# Substitutions in a minibinder for a bacterial monooxygenase

The target is a bacterial monooxygenase.

Target sequence: MSSHPAHLTVIARFKARPGKEAIVRRELTALVAPTRAEKGCLNYDLHVSTDDPAAFLFHENWESEADLERHLQSAHVQAWRERSCELLAEPGEITRWWQTG

Starting binder: SLRQARAIRRARKEFFTIFRKLQYYYRLTDAEVERLAQLAVFLARESPHRDWFRKIGEWIMRLLSGRQRRIFGRRWGRFVRE

Predicted structure:
Amino acid sequence: MSSHPAHLTVIARFKARPGKEAIVRRELTALVAPTRAEKGCLNYDLHVSTDDPAAFLFHENWESEADLERHLQSAHVQAWRERSCELLAEPGEITRWWQTG
Amino acid sequence: SLRQARAIRRARKEFFTIFRKLQYYYRLTDAEVERLAQLAVFLARESPHRDWFRKIGEWIMRLLSGRQRRIFGRRWGRFVRE
């Protein structure tokens, strides 16, 4: 019986500049369908904070680090990254986790 | 100018190529850290979004530790004191 490979979990947090909340939401939402169609994407789920309408979070799982790297080099992510300095109050905050349960 | 705008765009692209490695993998070479510092200072001076790149520079300082914080901080710290 082969061992189960560890899935790579990514939590990405973004804070919109004041007045940019709707634009950020639209831009992040536009990433969802293309990302979910990528090889190795297990889920790609956008959230908004219950307490702060400017705070957004992606919960993501990837089959491998290589799949995540391919995602980060994709045209849709690069386009978002280039616009993000106009739209975000701070750099995106990204953490990676191994799934153990 | 168009030449300056192209230089800023190229620097921003190179910056984010290196910066995503730090954001996602927490692992850079010392040379990449030095280059990241050069790019951060350039963008914090020259970019239309220089306040945002100043925030990024401070975030990088918080993310790095040990030798690499000192490498980045030597150039970044000098810039901030200006």

All structures here are computed, so every effect on binding is a prediction rather than a measurement.

## The end of the binder's first helix

Problem: How does tyrosine 25 to leucine look for binding?

Solution: Promising: predicted binding improves, and this variant becomes the working design. The starting binder has no reliable placement on the target, whereas Leu25 rests against target Leu68, Glu69 and Leu72, and its backbone hydrogen-bonds to target Arg96. Leucine probably fits this helical surface better than a bulky ring.

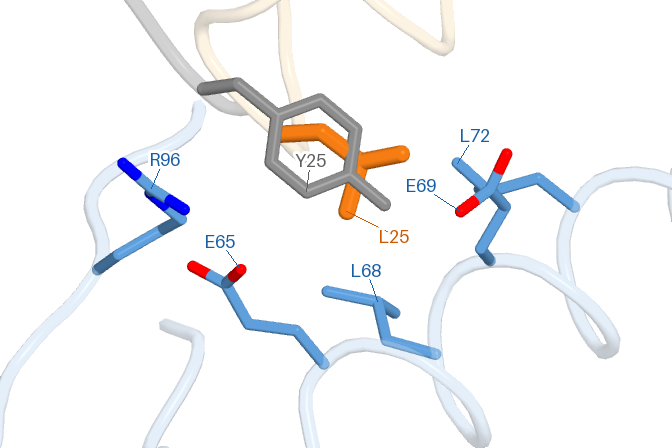
Tyrosine 25 (gray) to leucine (orange), with target Glu65, Leu68, Glu69, Leu72 and Arg96 in blue. The close-ups each come from a single predicted structure, whose polar contacts are dashed; the text follows the consensus of the predictions, so the two can differ.

Problem: Does combining phenylalanine 16 to leucine, leucine 25 to isoleucine and arginine 27 to glutamine gain or lose affinity?

Solution: It loses a great deal of predicted affinity and is set aside. Previously, Phe16 lay against target Arg81, Leu25 covered the target helix, and Arg27 formed a salt bridge with target Glu65. Now the binder cannot be placed with confidence, and no single substitution can be blamed.

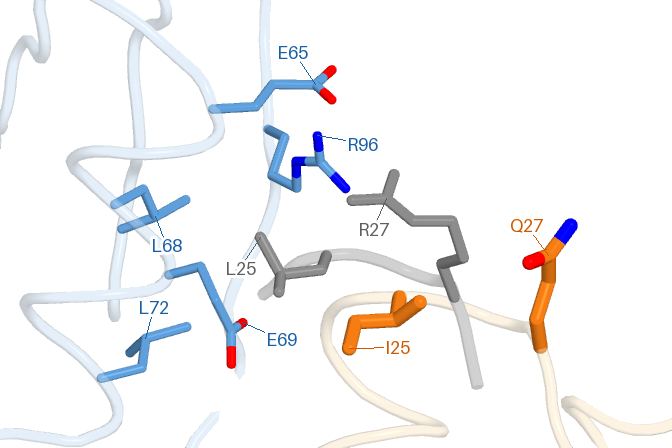
Leucine 25 to isoleucine and arginine 27 to glutamine, with target Glu65, Leu68, Glu69 and Leu72.

## The third helix and the target's Cys85 and Pro91

Problem: If isoleucine 56 to alanine is made, is the binder stronger or weaker?

Solution: Much stronger in the prediction, and Ala56 is kept. Isoleucine pressed against target Pro91, which alanine only grazes. Asp51 gains a salt bridge with target Arg17, Trp52 hydrogen-bonds to the backbone of target Glu90, and Lys55 settles against that glutamate, although Leu25 loses its backbone bond. The smaller side chain probably lets its neighbors seat more closely.

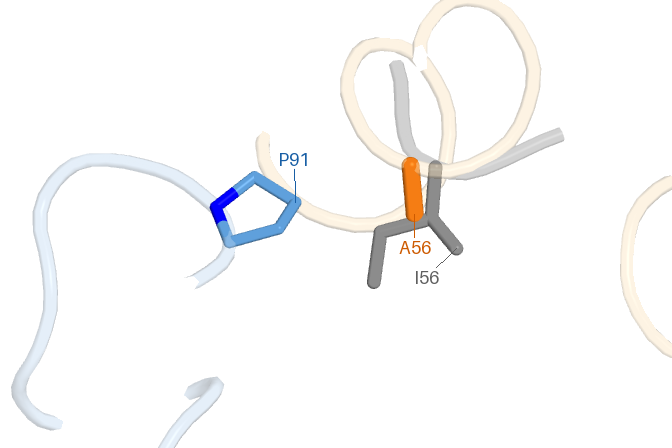
Isoleucine 56 to alanine, with target Pro91.

Problem: How does leucine 25 to valine with phenylalanine 53 to leucine look?

Solution: Very poor; modelled binding deteriorates sharply, and the working design stands. Val25 gives up target Glu65, Glu69 and Leu72 and merely brushes Arg96, while Leu53 loses the ring's contact with target Cys85. Binder Arg20 also comes near the like-charged target Arg81. Both replacements may be too short to reach their partners.

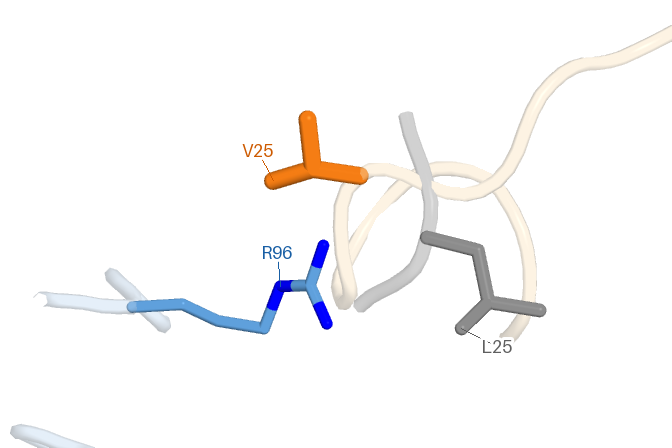
Leucine 25 to valine, with target Arg96 and the old binder overlaid on the new pose.

Problem: Does threonine 17 to glutamate with phenylalanine 53 to leucine gain or lose affinity?

Solution: Predicted affinity falls steeply, so neither is kept. Thr17 only skimmed target Arg81, and Glu17 finds no lasting partner. Leu53 again misses target Cys85. That shared loss suggests Phe53 matters, though neither variant isolates it.

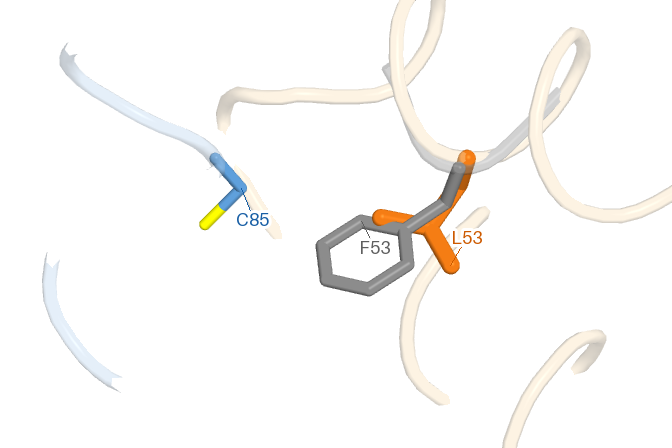
Phenylalanine 53 to leucine, with target Cys85.

Problem: With alanine 56 to valine and tryptophan 59 to arginine, is the binder stronger or weaker?

Solution: Weaker, as computed, and the pair is dropped. Val56 restores packing against target Pro91. Where Trp59 hardly met target Gly92, Arg59 hydrogen-bonds to the backbone of Pro91 and Gly92. These added contacts do not explain the decline, though renewed bulk at position 56 might.

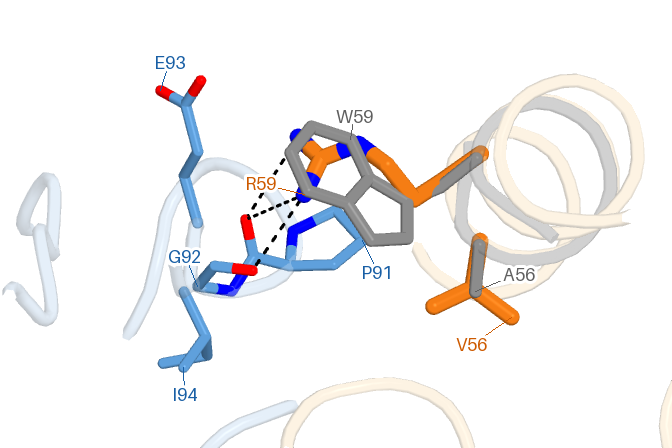
Alanine 56 to valine and tryptophan 59 to arginine, with target Pro91 through Ile94.

## The target's helical face and the binder's loops

Problem: How does phenylalanine 16 to asparagine with tryptophan 59 to glutamine look?

Solution: Promising: expected binding improves, and both join the working design. Phe16 leaned on target Arg81 and Cys85; Asn16 stays against Arg81 and hydrogen-bonds to its backbone. Gln59 bonds to the backbone of target Gly92. Amides plausibly suit these accessible backbone groups, but the credit cannot be divided.

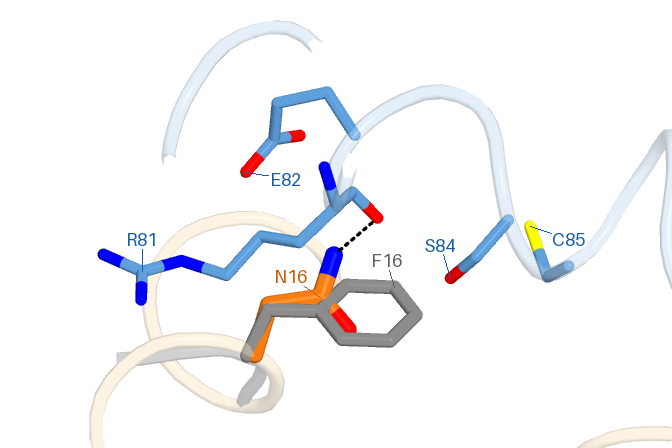
Phenylalanine 16 to asparagine, with target Arg81, Glu82, Ser84 and Cys85.

Problem: Does combining arginine 27 to isoleucine, phenylalanine 53 to isoleucine and arginine 62 to lysine gain or lose affinity?

Solution: It loses heavily in the prediction and is discarded. Ile27 cannot keep arginine's salt bridges with target Glu65 and Glu69, Ile53 leaves target Cys85, and Asn16 loses its hold on target Arg81. Position 62 has no stable contact either way, making the other substitutions likelier causes.

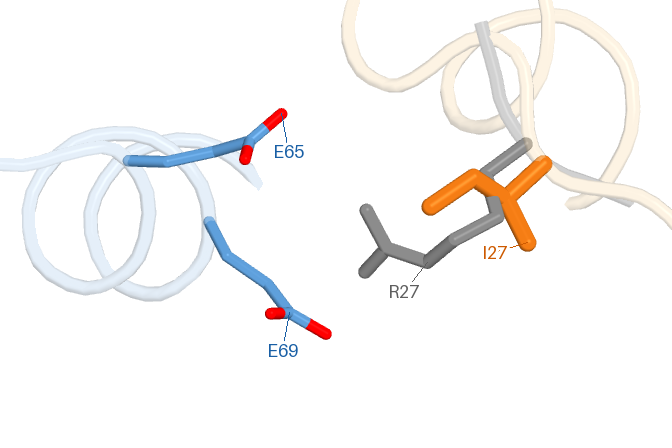
Arginine 27 to isoleucine, with target Glu65 and Glu69.

Problem: With tyrosine 26 to arginine and aspartate 51 to arginine, is the binder stronger or weaker?

Solution: Neither; predicted binding is comparable, and the working design stays. Arg26 keeps tyrosine's contact with target Arg96 and adds a hydrogen bond to the backbone of target Ile94. Reversing the charge at position 51 removes the salt bridge with target Arg17. The effects may cancel, or both may be small.

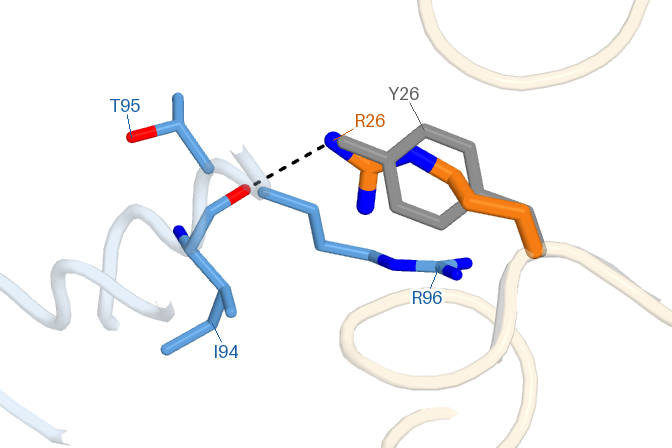
Tyrosine 26 to arginine, with target Ile94, Thr95 and Arg96.

Problem: How do lysine 13 to arginine, tyrosine 26 to arginine and histidine 49 to valine look together?

Solution: Unremarkable, with modelled binding about level, so none is adopted. Arg13 still touches target Glu82, and Val49, like histidine, lies against target Cys85 and Glu86. Arg26 again bonds to target Ile94, while binder Arg12 trades its salt bridge with Glu82 for one with Glu86.

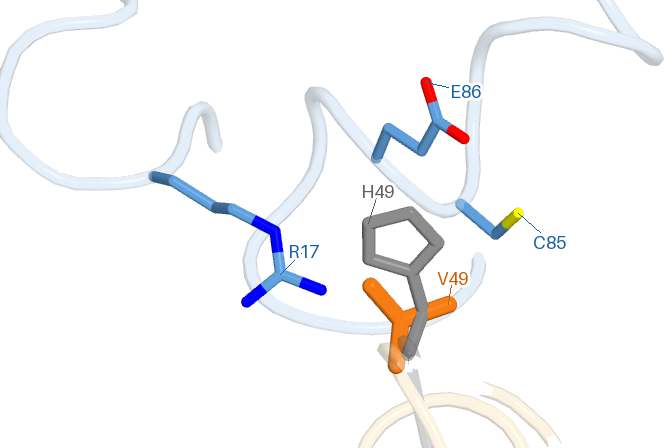
Histidine 49 to valine, with target Arg17, Cys85 and Glu86.

## The patch around target Leu68 and Leu72

Problem: Does arginine 20 to tyrosine with leucine 25 to glutamate gain or lose affinity?

Solution: Neither gain nor loss is predicted, and the working design remains. Tyr20 keeps contact with target Arg81 and exchanges a hydrogen bond to target Ser84 for packing against Leu72. Glu25 replaces leucine's packing with a salt bridge to target Arg96. The new contacts may compensate for those lost.

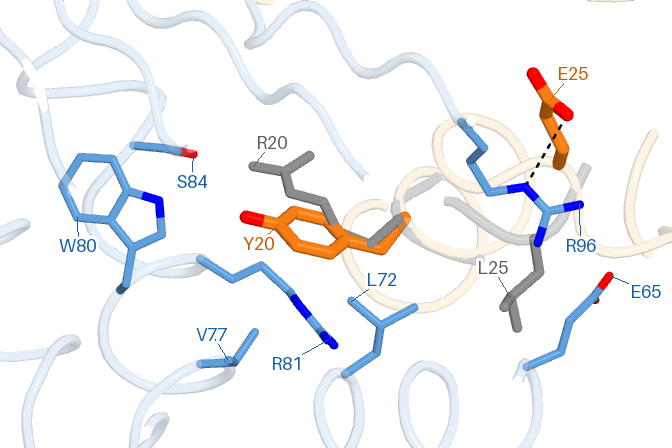
Arginine 20 to tyrosine and leucine 25 to glutamate, with target Leu72, Arg81, Ser84 and Arg96.

Problem: With leucine 25 to phenylalanine and lysine 55 to methionine, is the binder stronger or weaker?

Solution: Weaker by prediction, so both are left behind. Phe25 meets the same target residues as leucine. Met55 stays against target Glu90 and Pro91 but cannot donate lysine's hydrogen bond to the Ala89 backbone, and Asn16 loses its bond to target Arg81. Lost bonds or an awkward ring could be responsible.

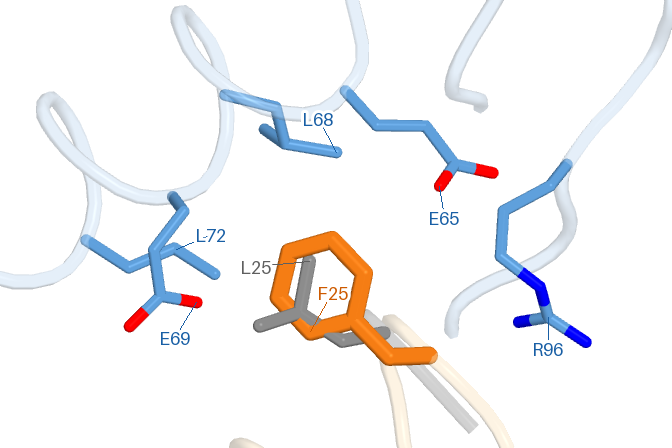
Leucine 25 to phenylalanine, with target Glu65, Leu68, Glu69 and Leu72.

Problem: How does tyrosine 24 to glycine with phenylalanine 53 to valine look?

Solution: Very poor; computed binding deteriorates greatly, and the variant is dropped. Tyr24 spanned target Val10, Leu68, Leu72 and Ile94, whereas glycine scarcely reaches Glu69 and Leu72. Val53 loses target Cys85. Stripping hydrophobic packing from both sites probably contributes, and glycine may also loosen the helix.

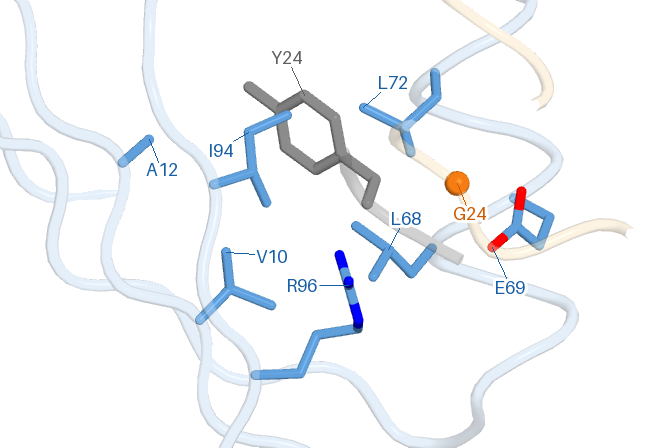
Tyrosine 24 to glycine, with target Val10, Leu68, Leu72 and Ile94.

## The edge near target Arg17, Glu82 and Glu86

Problem: Does histidine 49 to tyrosine gain or lose affinity?

Solution: Neither, in the prediction, and it is not retained. Both rings rest on target Cys85 and Glu86. Binder Arg12 adds contacts, including a salt bridge with Glu86, without evident benefit.

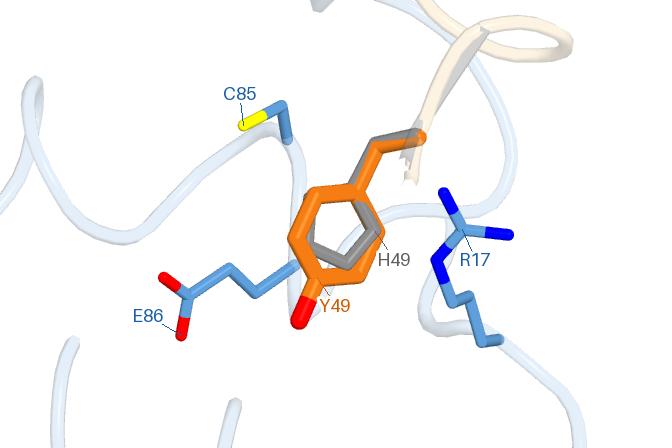
Histidine 49 to tyrosine, with target Arg17, Cys85 and Glu86.

Problem: With arginine 20 to alanine, tyrosine 26 to arginine and histidine 49 to aspartate, is the binder stronger or weaker?

Solution: Stronger, as modelled, and all three enter the working design. Asp49 preserves histidine's packing and adds a salt bridge with target Arg17. Ala20 loses the bond to target Ser84 but removes a positive charge beside target Arg81, to which binder Gln23 now hydrogen-bonds. Arg26 trades packing against target Arg96 for a bond to the Ile94 backbone. Better charge matching may explain the gain, though no substitution is isolated.

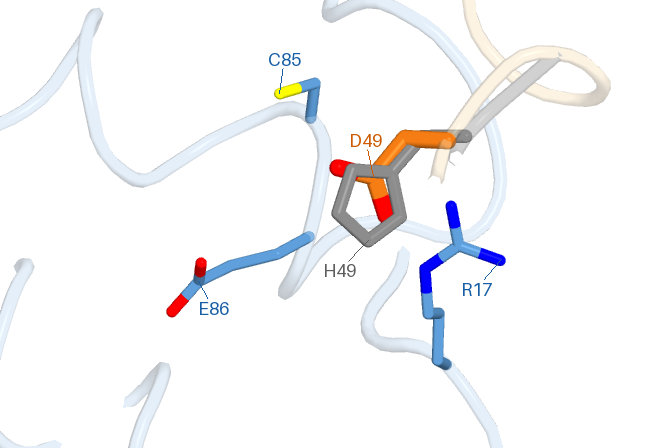
Histidine 49 to aspartate, with target Arg17, Cys85 and Glu86.

Problem: How does lysine 13 to arginine look?

Solution: Unremarkable, with predicted binding essentially unchanged, so lysine stays. Arg13 turns a glancing contact with target Glu82 into a salt bridge. Such a pair may add little when water competes for both charges.

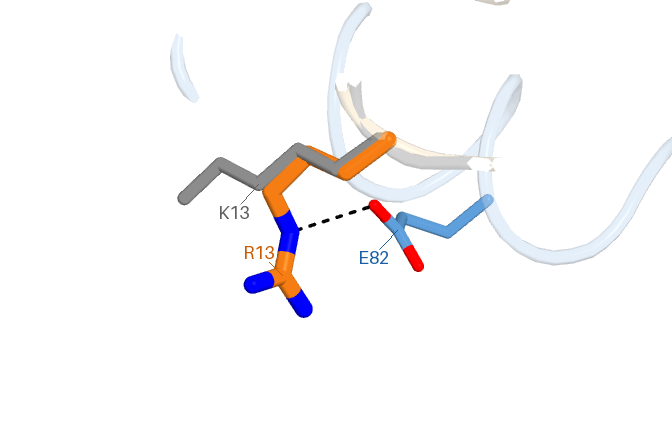
Lysine 13 to arginine, with target Glu82.

## The whole interface

The best design carries Asn16, Ala20, Leu25, Arg26, Asp49, Ala56 and Gln59. It is predicted to bind far better than the start, with a confidently modelled interface.

Final sequence: SLRQARAIRRARKEFNTIFAKLQYLRRLTDAEVERLAQLAVFLARESPDRDWFRKAGEQIMRLLSGRQRRIFGRRWGRFVRE

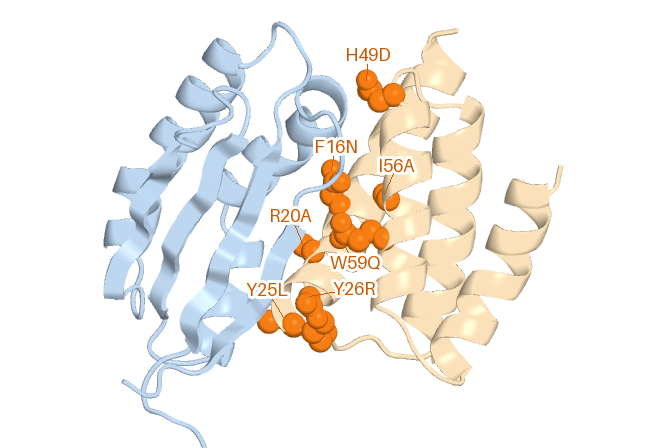
The final complex, with the target pale blue, the binder pale orange and side chains that differ from the start as orange spheres.

The predictions favor hydrophobic packing in two areas. Binder Tyr24 and Leu25 cover the patch around target Leu68 and Leu72, while Trp52 and Phe53 put aromatic rings against target Cys85. Position 56, facing target Pro91, does best small. Of the retained substitutions, only Leu25 and Ala56 show their benefit in isolation.

Around these areas, the predictions favor hydrogen-bond donors at binder positions 16, 26, 55 and 59 for the target's backbone. They also favor complementary charges, with Arg27 facing target Glu65 and Asp49 facing target Arg17, although an extra salt bridge does not always help.

They argue against bulk at position 56, aromatic or beta-branched residues at 25, and giving up Tyr24, Arg27 or Phe53. Most of these warnings rest on combined substitutions, but every variant lacking Phe53 is predicted to bind far worse.